Substitutions in an antibody Fv directed at a Natrialbaceae transcription initiation factor IIB

The antibody covered a mostly helical face of transcription initiation factor IIB from Natrialbaceae, crossed by two short loops and mixing exposed leucines with glutamates, glutamines and arginines. All structures and binding effects described here came from computation, not measurement.

Target: MNTELELPIPVPRPQNVLPRLATTLEVPNEVRYRALEVADLAEKTRITIGRHPHGVAAACLYIAAQELGQQLTQRVIADVAGISATTLRTHRTVLLEALNDREVEH

Starting Fv: VH: QVQLVQSGAEVKKPGSSVKVSCKASGGTFDNYFISWVRQAPGQGLEWMGRINLDLGRINYAQKFQGRVTITADKSTSTAYMELSSLRSEDTAVYYCARWNAVKRRYLSTAVMDVWGQGTAVTVSS VL: DIQMTQSPSSLSASVGDRVTITCRASQSVSKFLSWYQQKPGKAPKLLIYAASNLLSGVPSRFSGSGSGTDFTLTITSLQPEDFATYYCQQMSVRSDTFGQGTKVEIK

Predicted complex (target, then binder):
């Protein structure tokens, strides 16, 4: 029986989507770096399982931008990421809860 | 445009608390930072903390951690800063400051360009 | 918190002088650095944001430069209204700390 070994299909990660979004939205590098930190935290806490990587990436970028006073409107990010504003807001809420649990008092 | 009006001057005894209010008017955006900054007589500006009204996150300066509480009430467009366990070195003018946006193509850069008039707090026995 | 150190703490200058004030951060703040002017009895006034951008209405004799940890405010021809105290301020994810100030006095 000749069966090729199927390699695991890589799950798309928000970190792979983020650079394109950041470039398109013309955000400063510090926002890009912070957004990647938020995405890494989300992955470590496993809150991104079963969620659209573009939705997570957009929310990471939104939060990082807001943290650094580089404000992006939710509609603009959602349009560039190809998601709904509702999807963005849902992922933002989940990510903020995770950030608050990990970054309180630091 | 946006204006910040702070509560009036206060005289407090050591060991008590003070709560300063900062009411925003004339603005349409409630999704920015409000920062609290104090200045003791003859001294420099000292950042105390900020509230991110959009993210609902608060950051305190390490020096004031445990003594300062920053809150906001969006329904009244008012931020509050409460400083407890007052000492004479807490005598200062306390400012609130709001960050406004300078527009760009896809994003706006927030700048801290709107300041309240200041609230003088005197701590004396 | 990120520590901001200004130099000098004070200086004496004459009208028409070129004035340079420096600000150093204890860790990188990228370009998220602002400069303020404060006169006695008044709230601070923003001059420059994002290290080098003049706020609308600020005279062109003011300029800012730098990135990372080292920043400079320059006044190319000091005017009588420029005698004041100047502060730098960083913005990071967790803090908005100020430098200790530089007082510019008439010589």
């Amino acid at each position: 029986m000749n069966t090729e070994l199927e390699l695991p299909i890589p799950v798309p990660r928000p970190q792979n989507v983020l650079p394109r979004l950041a470039t398109t939205l013309e955000v400063p590098n510090e926002v890009r770096y912070r957004a990647l930190e938020v995405a890494d935290l989300a992955e470590k806490t496993r809150i991104t399982i079963g969620r659209h990587p573009h939705g997570v990436a957009a929310a990471c970028l939104y939060i990082a931008a807001q943290e650094l006073g580089q404000q992006l409107t939710q509609r603009v990010i959602a349009d560039v990421a190809g998601i709904s504003a509702t999807t963005l807001r849902t992922h933002r809420t989940v990510l903020l809860e995770a950030l608050n649990d990990r970054e309180v008092e630091h | 445009q946006v204006q910040l009006v702070q509560s009036g001057a206060e005289v407090k005894k050591p060991g008590s608390s003070v709560k300063v209010s900062c009411k925003a008017s004339g603005g349409t955006f409630d999704n920015y930072f409000i920062s609290w900054v104090r200045q003791a007589p003859g001294q420099g500006l000292e950042w105390m903390g900020r509230i991110n009204l959009d993210l609902g996150r608060i950051n305190y300066a390490q020096k004031f951690q445990g003594r300062v509480t920053i809150t906001a009430d969006k329904s009244t467009s008012t931020a509050y800063m409460e400083l407890s366990s007052l000492r004479s070195e807490d005598t200062a003018v306390y400012y609130c400051a709001r960050w406004n946006a300078v527009k760009r193509r896809y994003l706006s850069t927030a700048v801290m360009d709107v300041w309240g008039q200041g609230t003088a707090v005197t701590v004396s026995s | 918190d990120i520590q901001m150190t200004q130099s000098p703490s004070s200086l004496s200058a004459s009208v028409g002088d070129r004035v340079t004030i420096t600000c150093r951060a204890s860790q990188s703040v990228s370009k998220f650095l602002s400069w303020y002017q404060q006169k006695p009895g008044k709230a601070p006034k923003l001059l420059i944001y994002a290290a080098s951008n003049l706020l609308s209405g600020v005279p062109s004799r003011f300029s800012g430069s730098g990135s990372g940890t080292d920043f400079t405010l320059t006044i190319t021809s000091l005017q009588p209204e420029d005698f004041a105290t100047y502060y730098c301020q960083q913005m990071s994810v967790r803090s908005d700390t100020f430098g200790q100030g530089t007082k510019v006095e008439i010589k």

Numbering runs sequentially along each chain, without an antibody scheme. Substitutions and residues labelled heavy-chain or light-chain belong to the binder; all other residues are the target's. Each step was compared with the parent, the best design up to that point.

Step 1. Heavy-chain R57H with light-chain S30H and F32K was predicted to impair binding severely. No reliable complex emerged. In the parent, heavy-chain Arg57 (CDR-H2) paired with Glu67 and Glu103, while in CDR-L1 light-chain Ser30 touched Glu30 and light-chain Phe32 lay against Pro28, Glu30, Leu68 and Gln70. Losing either the long cation or the ring could have been costly.

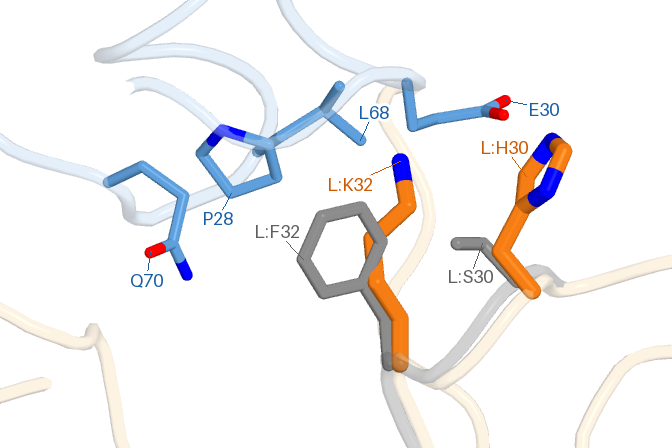
Light-chain F32K and S30H overlaid on the parent's pose near target Pro28, Glu30, Leu68 and Gln70, with old side chains gray, new ones orange and target residues blue. Here and below, any dashes link polar atoms that lie close in one sampled model; the discussion ignores those that don't recur across predictions.

Step 2. The CDR-H3 variant carrying heavy-chain R104N and S108I was computed to be strongly affinity-lowering. It could not be placed with confidence. Heavy-chain Arg104 had only grazed Gln70, and heavy-chain Ser108 had hydrogen-bonded to Gln71 backbone to backbone, so lost side-chain contacts offered little explanation.

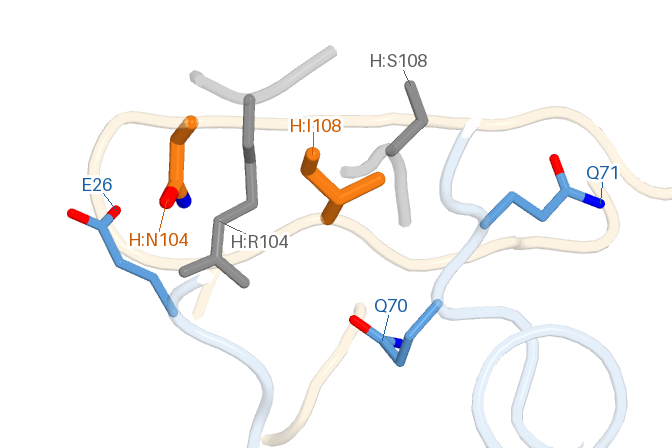
Heavy-chain S108I and R104N overlaid on the parent's pose near target Glu26, Gln70 and Gln71.

Step 3. Heavy-chain R105Y and Y106F with light-chain F32S greatly weakened predicted binding. The binding mode became uncertain. The substitutions removed a CDR-H3 salt bridge to Glu26, the hydroxyl of a tyrosine resting on Leu25, Glu26 and Val76, and the CDR-L1 ring. Their separate costs were unresolved.

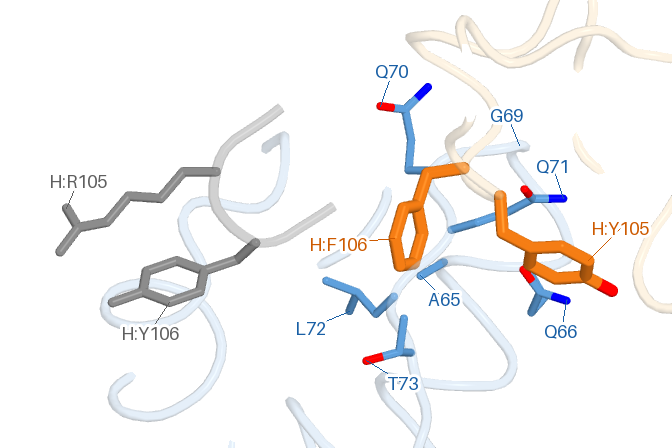
Heavy-chain Y106F and R105Y overlaid on the parent's pose, with target Gln66 and Gly69 through Thr73.

Step 4. With heavy-chain F33R, N52F and L107I, the modelled hold on the target was looser. In CDR-H1, heavy-chain Arg33 traded phenylalanine's contact with Glu67 for a hydrogen bond to the Gln66 backbone. Heavy-chain Phe52 (CDR-H2) leaned on Glu67, which asparagine had only brushed, and heavy-chain Ile107 kept leucine's partners. Light-chain Arg94 lost its salt bridge to Glu103, a possible contributor.

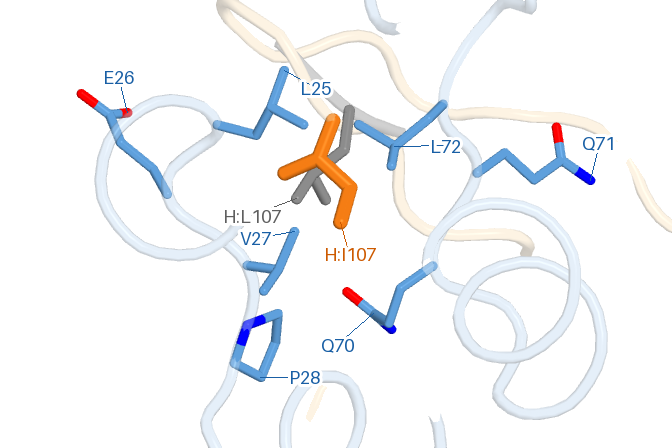
Heavy-chain L107I beside target Val27, Gln70 and Leu72.

Step 5. In the variant with heavy-chain L55E and light-chain F32Y, the predicted interaction was much weakened. No dependable pose was found. Heavy-chain Leu55 (CDR-H2) had nestled among Ile63, Gln66, Glu67 and Leu96, plausibly a poor site for a carboxylate. The hydroxyl added to the light-chain ring could not be judged separately.

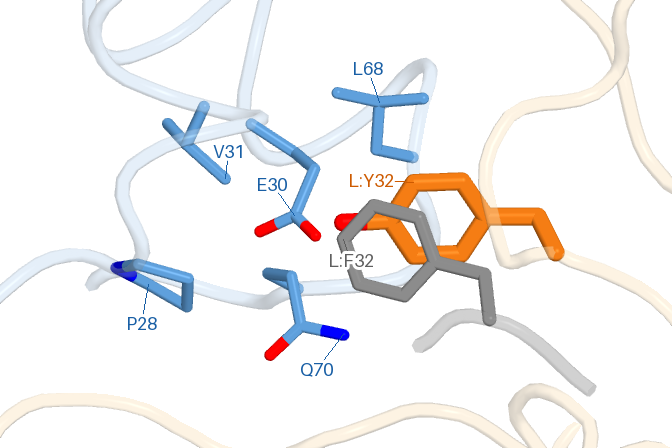
Light-chain F32Y near target Pro28, Glu30, Leu68 and Gln70.

Step 6. Heavy-chain L107I with light-chain S30G enhanced predicted binding, and this variant became the parent. Heavy-chain Ile107 still met Val27, Gln70 and Leu72. Light-chain Gly30 largely withdrew from Glu30, while the backbone of light-chain Lys31 gained a hydrogen bond to that glutamate, perhaps because glycine let CDR-L1 adjust. The gain came despite lost contacts with Ile63 and Glu103.

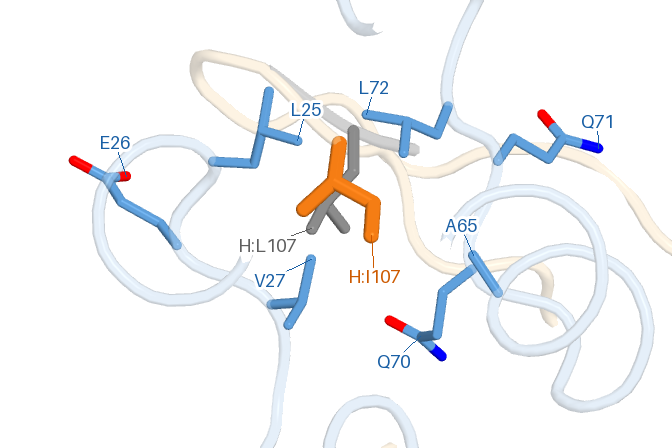
Heavy-chain L107I among target Leu25, Val27, Gln70 and Leu72.

Step 7. Heavy-chain R105K with S108Y was computed to be affinity-lowering. Heavy-chain Tyr108 kept the backbone bond to Gln71, but heavy-chain Lys105 did not sustain the Glu26 salt bridge. Positive charge alone seemed insufficient there, perhaps because lysine lacks arginine's reach and paired hydrogen-bond donors.

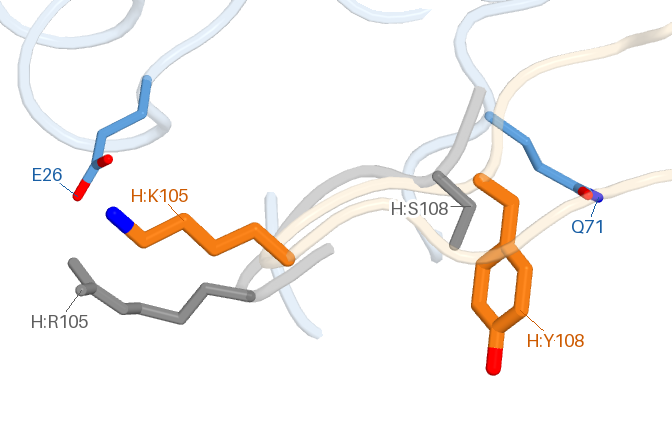
Heavy-chain S108Y and R105K with target Glu26 and Gln71.

Step 8. Heavy-chain Y32N with light-chain M91E and R94K sharply weakened modelled binding. The complex was left ill-defined. Heavy-chain Tyr32 (CDR-H1) had touched Gln66 and Gln71. In CDR-L3, light-chain Met91 had covered Leu68 and Gly69, and light-chain Arg94 had paired with Glu103. Placing an acid against Leu68 was one plausible penalty.

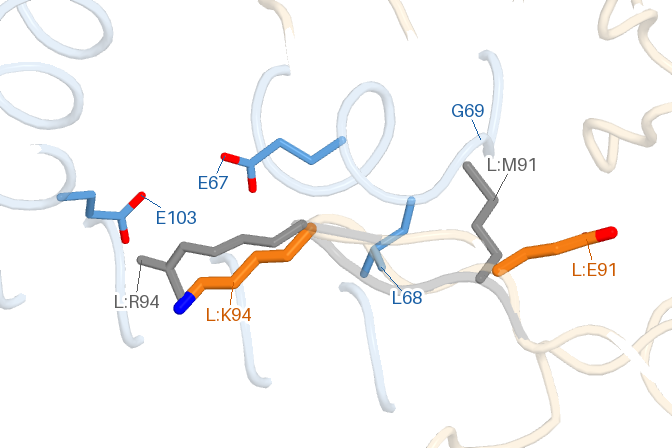
Light-chain R94K and M91E overlaid on the parent's pose near target Glu67, Leu68, Gly69 and Glu103.

Step 9. Heavy-chain Y32D, F33R and A110L gave a tighter predicted hold, and all three were carried forward. Heavy-chain Asp32 made no lasting contact, suggesting the tyrosine was dispensable. Heavy-chain Arg33 replaced a contact with Gly69 by a hydrogen bond to the Gln66 backbone. In CDR-H3, heavy-chain Leu110 retained alanine's backbone bond to Gly69 and reached Gln71 as well, probably burying more surface. F33R had also appeared in step 4, so it did not guarantee a gain.

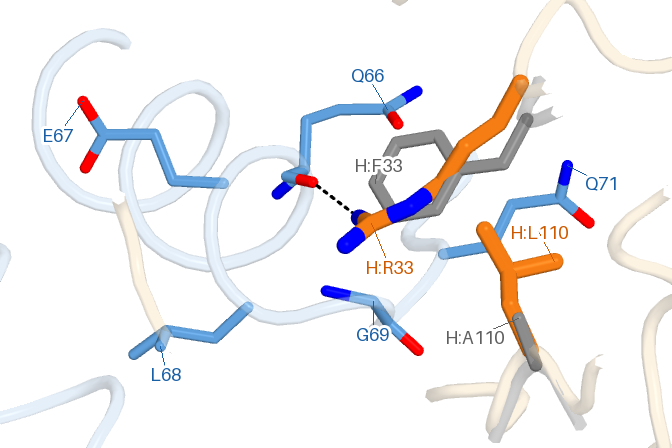
Heavy-chain F33R and A110L along target Gln66, Glu67, Leu68, Gly69 and Gln71.

Step 10. In the variant with heavy-chain D54Y and T109Q and light-chain S92K, the computed interaction was weakened. Heavy-chain Asp54 (CDR-H2) had hydrogen-bonded to Tyr62 and Gln66 and formed a salt bridge with Arg92. Tyrosine lay against Tyr62 and Gln66 and bonded to Gln71, but left Arg92 unpaired, a likely cost. Heavy-chain Gln109 kept threonine's bond to Gln70 and added one to the Gly69 backbone. Light-chain Lys92 found no stable partner.

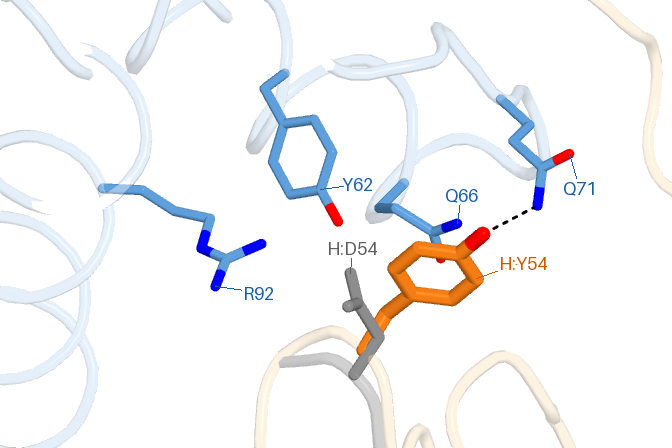
Heavy-chain D54Y with target Tyr62, Gln66, Gln71 and Arg92.

Step 11. Heavy-chain Y106G with light-chain F32V caused a large predicted impairment. Glycine abandoned Leu25, Glu26 and Val76, and valine merely skimmed Leu68. Nearby CDR-H3 contacts with Glu26, Val27 and Gln70 also vanished, suggesting that one or both rings helped seat that loop.

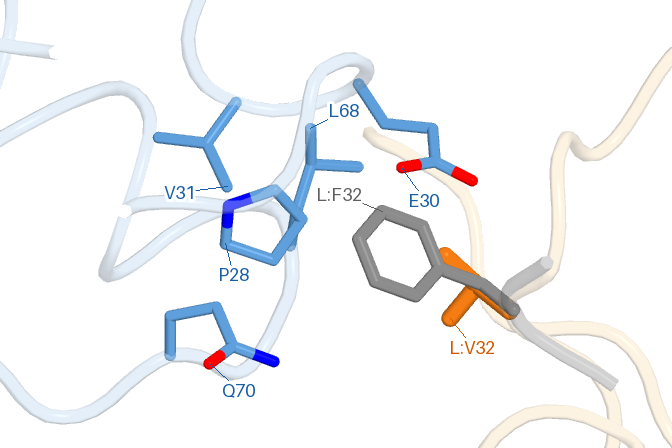
Light-chain F32V facing target Pro28, Glu30, Leu68 and Gln70.

Step 12. Heavy-chain R105Y with L110I was predicted to lower affinity substantially. Heavy-chain Ile110 reproduced leucine's contacts with Gly69 and Gln71, whereas heavy-chain Tyr105 lost hold of Glu26. The missing salt bridge was the likelier cause, consistent with steps 3 and 7, although isoleucine's branching may have contributed.

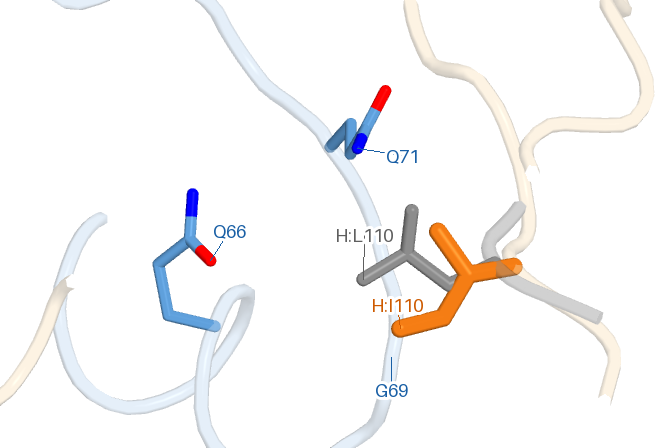
Heavy-chain L110I beside target Gln66, Gly69 and Gln71.

Step 13. Heavy-chain R33L, Y106F and S108E greatly weakened computed binding. The model settled on no trustworthy arrangement. Leucine could not supply arginine's side-chain bond to the Gln66 backbone, phenylalanine lacked the tyrosine hydroxyl, and glutamate added negative charge to a loop that bound Glu26. Any of these might have mattered.

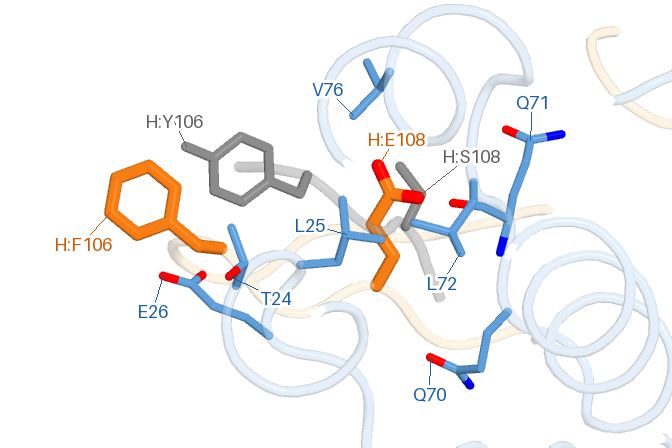
Heavy-chain Y106F and S108E overlaid on the parent's pose near target Leu25, Glu26, Gln71 and Val76.

Step 14. With heavy-chain D54A and R57H and light-chain S92Y, the expected hold was looser. Heavy-chain Ala54 kept only a contact with Gln66, and heavy-chain His57 gave up the salt bridges to Glu67 and Glu103 and the hydrogen bond to Asn100. Light-chain Tyr92 (CDR-L3) reached Glu30 and Leu68 more fully than serine, but apparently could not offset the lost charge pairs.

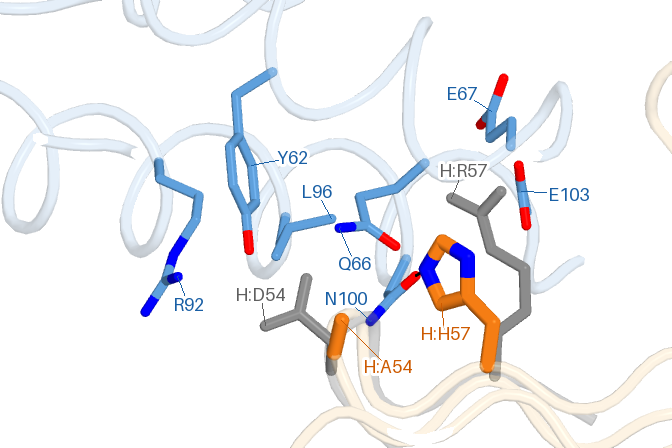
Heavy-chain R57H and D54A with target Tyr62, Glu67, Arg92, Asn100 and Glu103.

Step 15. In the variant with heavy-chain N52Q and light-chain F32L and V93P, the modelled interaction was weakened. Heavy-chain Gln52 bonded to the Gln66 backbone, and light-chain Pro93 retained valine's contacts. However, light-chain Leu32 no longer reached Pro28 or Gln70, and heavy-chain Asp54 lost its bond to Tyr62 and salt bridge to Arg92. Leucine seemed an incomplete stand-in for the ring.

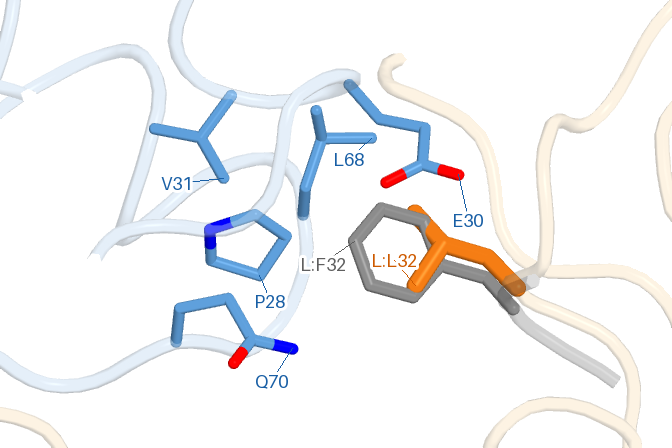
Light-chain F32L near target Pro28, Glu30, Leu68 and Gln70.

Step 16. Heavy-chain W99Y with light-chain K31R and V93Q enhanced predicted binding and was retained. Heavy-chain position 99 (CDR-H3) made no persistent target contact in either form, and light-chain Arg31 preserved the backbone bond to Glu30. In CDR-L3, light-chain Gln93 stayed against Arg34 but exchanged valine's contacts with Glu67 and Leu68 for a hydrogen bond to Glu103. An amide plausibly suited this charged patch, though its effect was not isolated.

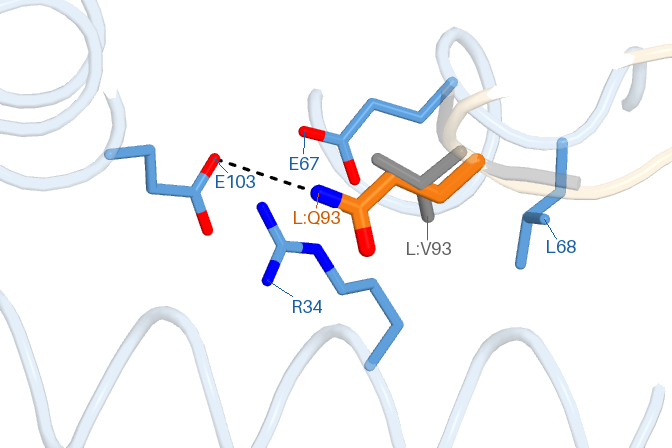
Light-chain V93Q with target Arg34, Glu67, Leu68 and Glu103.

The step 16 design was the best overall, with a confidently modelled interface and predicted binding far better than at the start. It carried heavy-chain Y32D, F33R, W99Y, L107I and A110L, and light-chain S30G, K31R and V93Q.

Final Fv: VH: QVQLVQSGAEVKKPGSSVKVSCKASGGTFDNDRISWVRQAPGQGLEWMGRINLDLGRINYAQKFQGRVTITADKSTSTAYMELSSLRSEDTAVYYCARYNAVKRRYISTLVMDVWGQGTAVTVSS VL: DIQMTQSPSSLSASVGDRVTITCRASQSVGRFLSWYQQKPGKAPKLLIYAASNLLSGVPSRFSGSGSGTDFTLTITSLQPEDFATYYCQQMSQRSDTFGQGTKVEIK

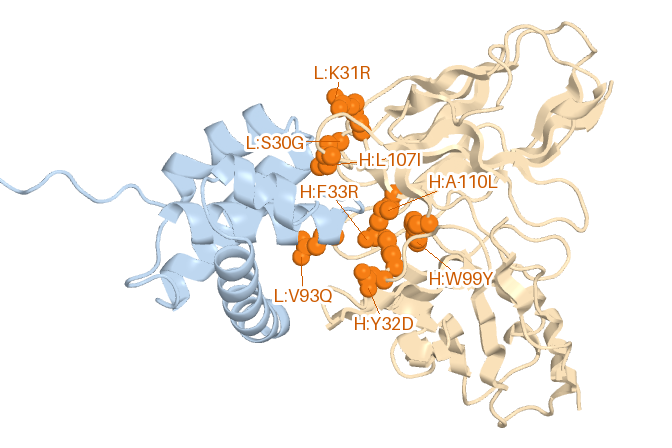
The final complex, with the target pale blue, the binder pale orange and side chains differing from the start as orange spheres.

The predictions favored a binder that ran CDR-H3 along the target's Gly69–Leu72 loop, with backbone bonds from heavy-chain positions 108 and 110. Around this, they favored aromatic cover from heavy-chain Tyr106 over Leu25 and Val76 and from light-chain Phe32 over Pro28 and Leu68, with aliphatic side chains at heavy-chain positions 55, 107 and 110. The preferred charge pairs were heavy-chain Asp54 with Arg92, heavy-chain Arg57 with Glu67, and heavy-chain Arg105 with Glu26. Hydrogen-bond donors at heavy-chain position 33 and light-chain position 93 appeared to suit the Gln66 backbone and Glu103, respectively.

Because substitutions always came in groups, these preferences remain inferences. The predictions argued against replacing either ring or those charged residues, even conservatively, against bulkier side chains at heavy-chain position 108, and against acids facing Leu68 or Leu96.